# Reading a minibinder's interface with a DUF4440 protein

The starting design was a 94-residue minibinder, rich in β-strands, set against a DUF4440 domain-containing protein from Rhodobacterales.

Target: MIDRPEEMPAAFRAAWMERDASMLASLFAEDADFVNVVGLWWRRRGQIEASHAYGFDRIFANSTLRVGRTRVRRLGDDVAVVHVRFTLEGQRGPDAAELGIRRTVMTFVMSRRDRGWLCVAAQNTDIHERAETMAARSEGLTPTDYREN

Starting binder: MLEVEIRLKGKPPVVLELEDAQVTNLPDQVIVTGTDPKKEAQTAVQIYLKDGPVVLYQQFDDEDPPKVEVFGRKEIEEVIIRRDGKVIRTLKNK

In silico complex, binder last:
């Protein structure tokens, strides 16, 4: 359990770099919510752990995660909202080919507990370079930049 | 109701009927997310473009590990996505 809410990005990265899904999940409350970049919604620490174990085994085995710009907003003494930019490199495709650089913004809602802080809700959002929005088309959502052409 | 049909070479197709579903088109993949009401599972179908597999991911509400099934490029004839019976996307392998 971390001592300060602003430590969450570094702690998350540390667990990621160790490929330790149990360590990563320990940063979260037992009933925490985690919404990933495609909207999958894990509703328990156990699901957060199991899904990251899958990810560390298949997708992120050789990846690196870098902590970028971070902002902490305190809501009194017992709640903090942490935003962080992550840069992920070395993600593997399903054919073991290395993919490019992936950037996200992650939000962590942190709650004070007797022995430190736990994350109670997290949401990860892909940064789509050169996209202004997601356009809803008959074929589905497509990253779109109305400012080009 | 969104339907994903994964047509396989020499095998029956895998058909998924998903509620609250979204199709997301990215440069390297097409992702379908939704809820499988028969199994009560959050479902993602990741269709990797350019010689990639199809990955079927299901997270059941009362379980911690997801169920993951991977269909290799050589197994797949095509993936058809329908919304309310109408084909909105066809993804063919070569």
């Amino acid at each position: 359990m971390i001592d300060r809410p602003e430590e969450m990005p570094a702690a998350f990265r540390a667990a990621w770099m160790e490929r330790d899904a149990s360590m990563l999940a320990s940063l979260f409350a037992e009933d925490a919510d985690f919404v990933n970049v495609v909207g999958l919604w894990w509703r328990r620490r156990g699901q957060i752990e199991a899904s990251h174990a899958y990810g560390f085994d298949r997708i992120f085995a050789n990846s690196t995660l870098r902590v970028g710009r971070t902002r902490v907003r305190r809501l009194g003494d017992d709640v903090a909202v942490v935003h962080v930019r992550f840069t992920l490199e070395g993600q593997r495709g399903p054919d073991a080919a290395e993919l490019g650089i992936r950037r996200t913004v992650m939000t962590f809602v942190m709650s004070r507990r007797d022995r430190g802080w736990l994350c109670v809700a997290a949401q990860n959002t892909d940064i789509h370079e050169r996209a202004e929005t997601m356009a809803a088309r008959s074929e589905g959502l497509t990253p779109t930049d109305y400012r080009e052409n | 109701m969104l339907e994903v049909e994964i047509r396989l070479k020499g095998k029956p197709p895998v058909v998924l009927e998903l509620e609250d579903a979204q199709v997301t088109n990215l440069p390297d993949q097409v992702i379908v997310t939704g809820t499988d009401p028969k199994k009560e599972a959050q479902t993602a179908v990741q269709i990797y473009l350019k010689d990639g597999p199809v990955v079927l991911y299901q997270q059941f509400d009362d379980e911690d590990p997801p169920k993951v099934e991977v269909f290799g490029r050589k197994e797949i004839e095509e993936v058809i996505i329908r919304r309310d019976g109408k084909v909105i996307r066809t993804l063919k392998n070569k």

The binder's third strand ran alongside target residues E139 to P143, pairing backbones at L141. Its fifth and sixth strands covered target L40 to W42 and reached P94, while the loop from D61 to P66 lay against the target helix bearing Q47 and A50.

Every structure and binding effect here, however plausible, was computed rather than measured. Each step made one or more swaps in the parent, the best design up to that point.

## The rim and the acidic loop

The predicted outcome of D28E for engagement of the target was essentially no change. Loop residue D28 had no steady partner, and the longer glutamate only grazed target L99, apparently too little to matter. The starting design remained the parent.

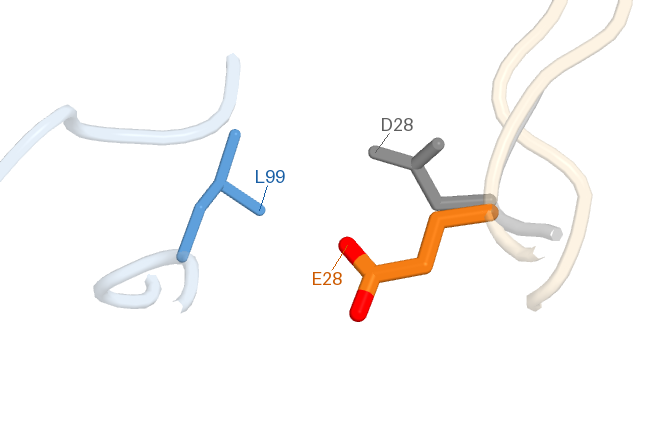
D28E beside target L99, with the old side chain gray, the new one orange and target residues blue. Each close-up shows one of several predicted models, with close polar atoms joined by dashes; the text follows the consensus of the predictions, so the two can differ.

E63D appeared detrimental to predicted binding and was dropped. The backbone of E63 had hydrogen-bonded to target Q47. Aspartate lost that bond, and neighboring D64 lost touch with target G46. The shorter side chain kept the charge but may have favored a different loop shape.

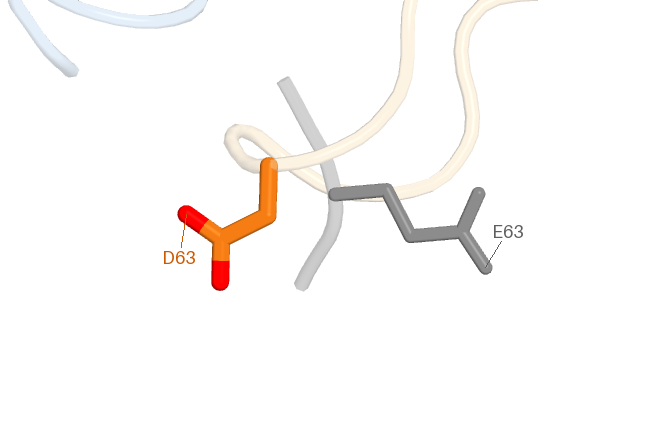
E63D, with no target residue near enough to draw.

## The strands and their neighbors

In the model, Q22T + L26V + Q42M made the binder less sticky toward the target. On the third strand, T22 still met target L141, but the smaller V26 gave up target P143 and only brushed H128. On the fifth, M42 lay against target L40 and W41 without glutamine's hydrogen bond to the W41 backbone. Binder E63 and R83 also lost hydrogen bonds, and no single swap could be blamed.

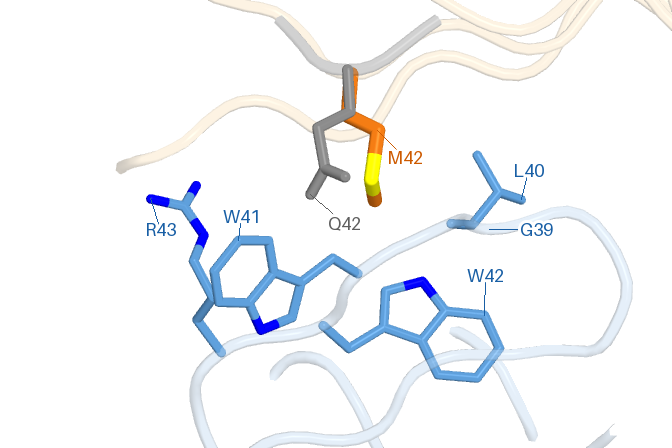
Q42M with target G39, L40, W41, W42 and R43.

For Q22E + E63D + V68P, the computed outcome was a large loss. Contacts with target L141, Q47 and Y54, respectively, gave way to a complex that could not be modelled reliably. E63D had already hurt alone, and proline, lacking a backbone NH, may also have disrupted the seventh strand.

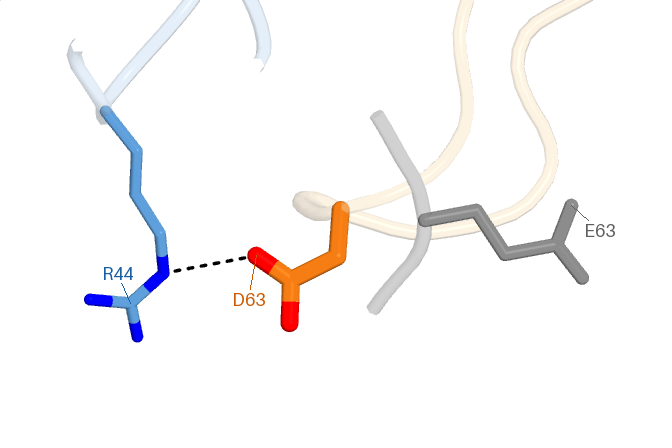
E63D near target R44.

Y57L + F60I + R83G looked severely detrimental to predicted binding, leaving no trustworthy placement. On the sixth strand, Y57 had touched target L40 and hydrogen-bonded to W42 and S51, bonds a leucine side chain cannot make. F60's backbone had bonded to target Q47, and R83, on the eighth strand, to the target's S138 backbone. Any of these changes could have contributed.

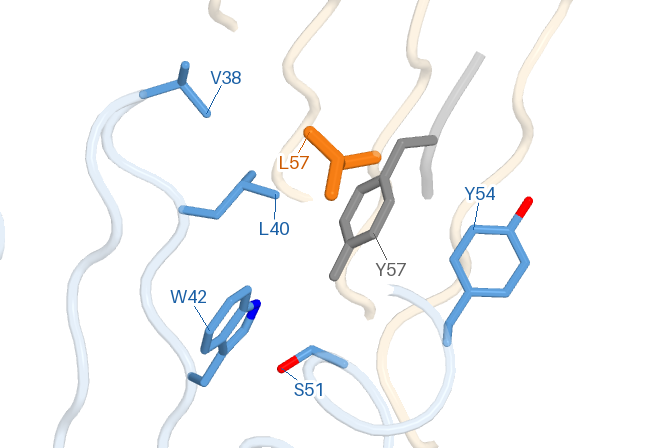
Y57L among target V38, L40, W42, S51 and Y54.

## Around target L40 and P94

A44V rendered the modelled binder stickier and gave a new parent. On the fifth strand, alanine had reached only target L40, whereas valine met both L40 and V38. Its extra methyl groups probably covered this hydrophobic patch better, and β-branched residues generally suit strands.

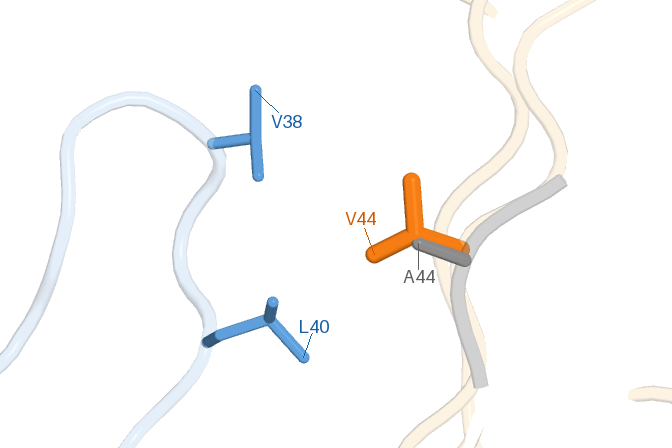
A44V with target V38 and L40.

The predicted result of V23I + Y57I + Q59I was a steep loss, with no dependable pose. V23 had sat against target G140 and paired with the L141 backbone. Y57 had touched target L40 and Y54 and bonded to W42 and S51, while Q59 lay against W42 and Q47. Stripping polar groups from the sixth strand was a plausible cause, though not an isolated one.

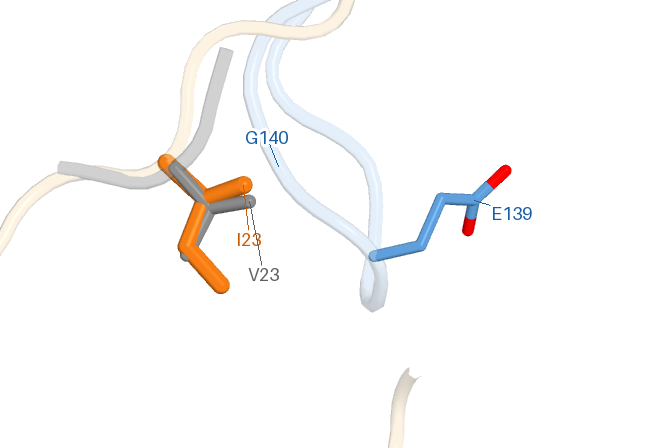
V23I beside target E139 and G140.

I76A appeared highly detrimental to computed binding. This loop isoleucine had no steady target contact, yet with alanine the complex could not be placed with confidence. The contacts did not explain it; perhaps I76 supported the binder's own fold.

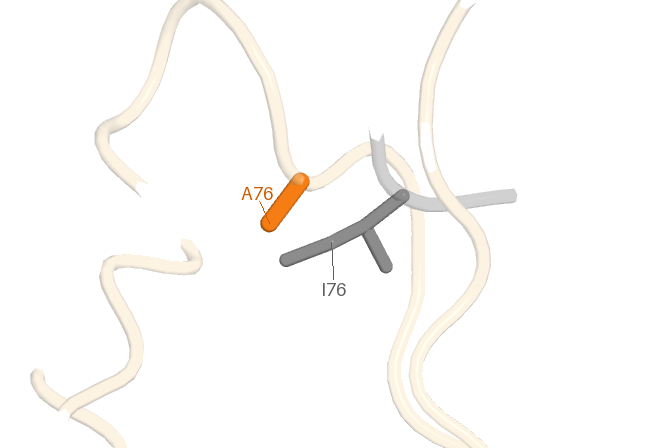
I76A, with no target residue within drawing range.

With Y48W, the binder was predicted to grip the target better, and this became the parent. Both residues rested on target P94 from the fifth strand. Aromatic faces stack well against proline, and tryptophan's broader ring system probably covered it more fully.

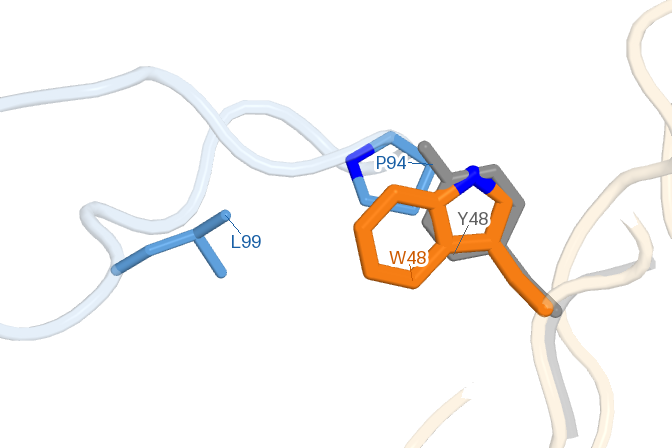
Y48W with target P94 and L99.

## The helix-facing loop and the target's tail

The modelled outcome of V15I + T43V + P65K was a large loss. Strand positions 15 and 43 had no steady target contact before or after, and loop position 65 skimmed target A50 either way. Elsewhere, Y57 lost target L40 and its bond to W42, and V54 replaced P53 against target P94. New contacts from L26 to target H128 and V44 to V38 evidently did not compensate.

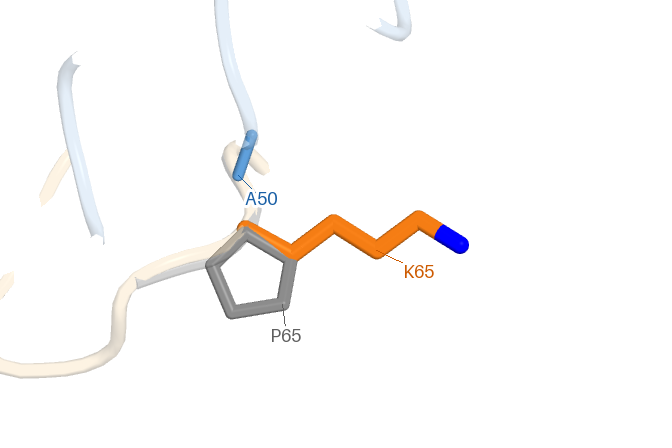
P65K, one of the three swaps, beside target A50.

P65K alone also appeared very damaging to predicted binding, enough to account for the previous result. Lysine still skimmed target A50, but Y57 again left L40, N25 lost a bond to the L141 backbone, and contacts shifted at V44, P53, V54 and F60. Proline's rigidity may have held the loop in a shape that seated the whole sheet.

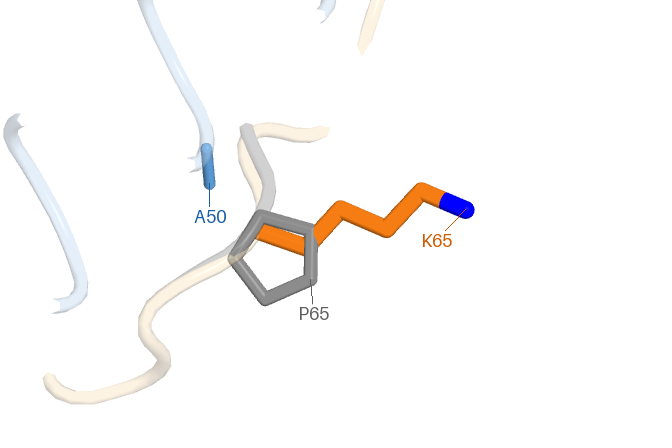
P65K on its own, beside target A50.

I88A left the binder far less sticky in the model. On the ninth strand, isoleucine had lightly touched target S138 and E139, and alanine kept only the E139 contact. So small a difference hardly explained the drop, which may have reflected poorer packing within the binder.

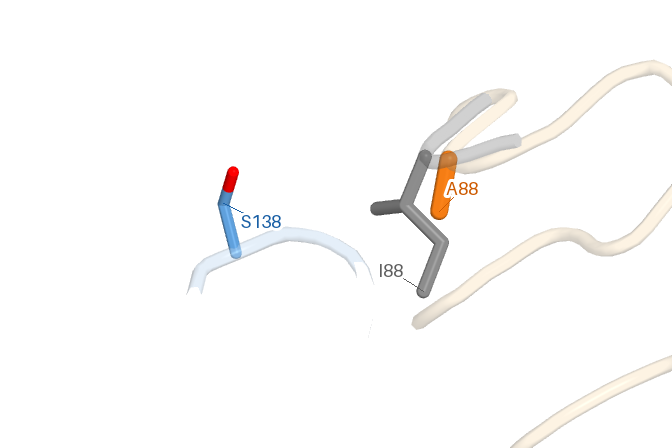
I88A near target S138.

For N25L + Q59R + E63Q, the predicted outcome was a heavy loss, and the pose became uncertain. N25 had hydrogen-bonded to the backbone of target E139 and L141, which leucine's side chain cannot do. Q59 had met target W42 and Q47, and E63's backbone had bonded to R44 and Q47. The latter swaps also made the binder more positive near target arginines, so several causes were possible.

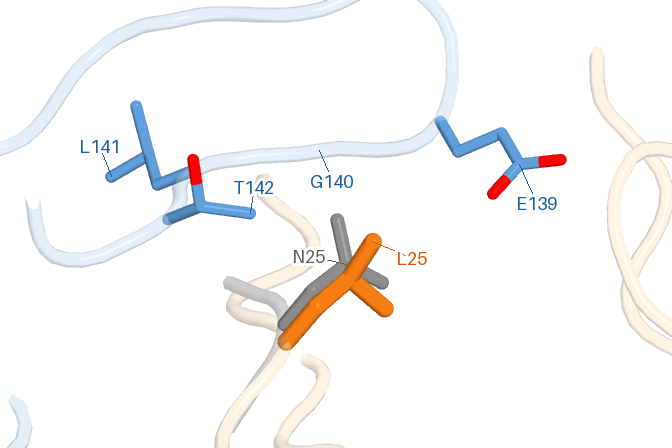
N25L alongside target E139, G140, L141 and T142.

## Aromatic contacts and supporting positions

V15I + L26F + T43V appeared beneficial to predicted binding, and all three passed into the new parent. L26 had touched target P143, while the larger, flat phenylalanine reached H128 as well. Binder Q42 also gained target L40. I15 and V43 made no steady target contact, so F26 was the likeliest contributor, but it was never tested alone.

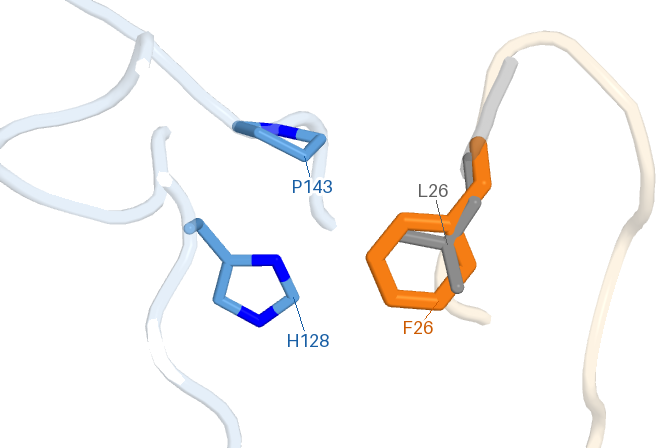
L26F with target H128 and P143.

Tried on this parent, I76A made the modelled binder less sticky, though less drastically than before. Position 76 again had no steady target contact. F26 picked up target M134 while D64 lost Q47, suggesting an indirect effect through the binder's shape.

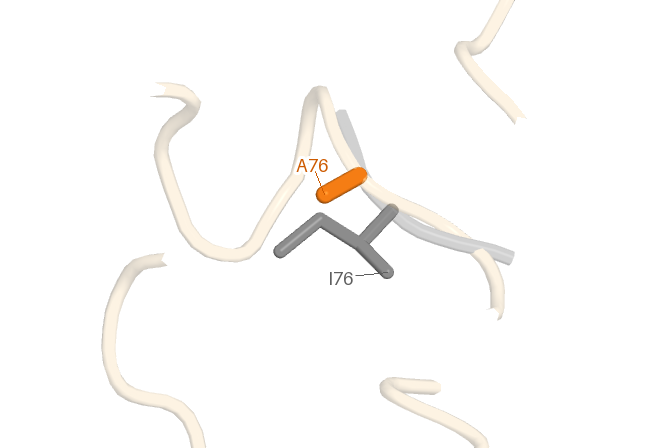
I76A in the updated parent, with no target residue close enough to show.

The computed outcome of W48F for engagement was a loss. Phenylalanine still lay on target P94, so the partner was unchanged. Tryptophan had now outperformed both smaller aromatics, consistent with a site that rewards ring area.

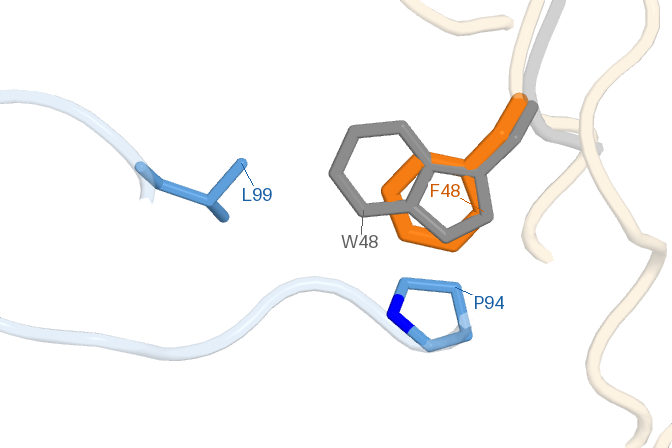
W48F with target P94 and L99.

I31T + F60Y + D61N appeared strongly detrimental to predicted binding. On the fourth strand, threonine lost isoleucine's hydrophobic contact with target V38. Neutral N61 gave up aspartate's salt bridge to target R43, although its backbone kept the bond to R44 and added one to Q47. Y60's backbone also bonded to Q47, which F60 had only brushed. The lost contacts probably outweighed these gains, but the swaps were not separated.

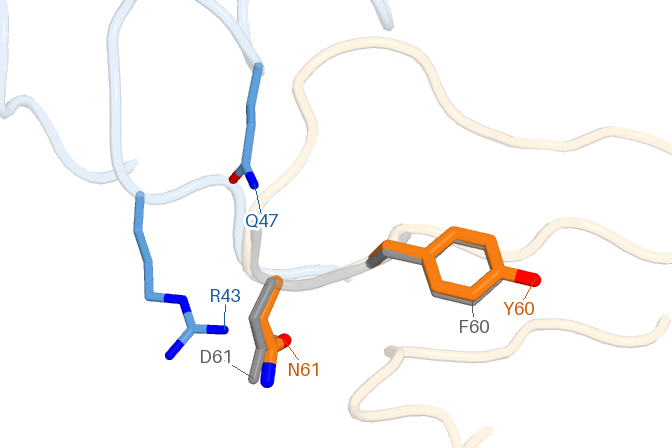
D61N and F60Y with target R43 and Q47.

## What this target wants

The best design carried V15I + L26F + T43V + A44V + Y48W. Its predicted binding was far better than the start's, with a confidently modelled interface.

Final binder: MLEVEIRLKGKPPVILELEDAQVTNFPDQVIVTGTDPKKEAQVVVQIWLKDGPVVLYQQFDDEDPPKVEVFGRKEIEEVIIRRDGKVIRTLKNK

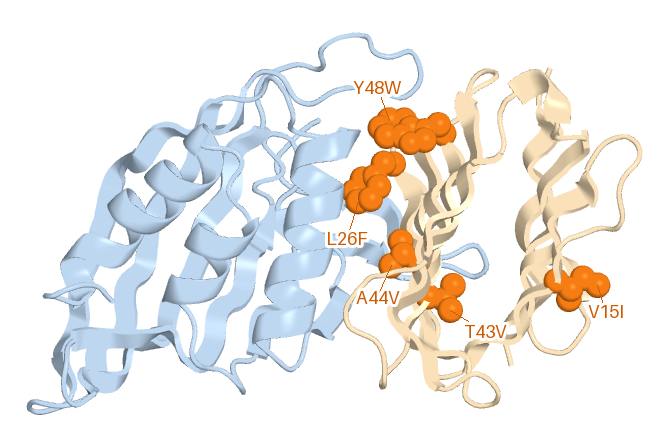
The final complex, with the target pale blue, the binder pale orange and side chains changed from the start as orange spheres.

The predictions favored fuller hydrophobic coverage on the binder's strands. The clearest cases were valine at 44, against target L40, and tryptophan at 48, over target P94. Phenylalanine at 26, spanning target H128 and P143, had support only in combination, as did keeping isoleucine at 31 against target V38.

They also favored preserving the polar framework, although this evidence came mostly from combined swaps. Binder V23 and N25 paired with the target strand at L141, Q42 bonded to the target's W41 backbone, and Y57 and Q59 engaged target W42 and S51. The loop suited acidic residues, with D61 and D64 forming salt bridges to target R43 and R44, and glutamate preferred over aspartate at 63.

The changes to avoid, by these predictions, were replacing the binder's hydrogen-bonding side chains with purely hydrophobic ones, shrinking W48, exchanging P65 for lysine, and trimming I76 or I88 to alanine. Those last three positions mattered despite having little or no contact with the target.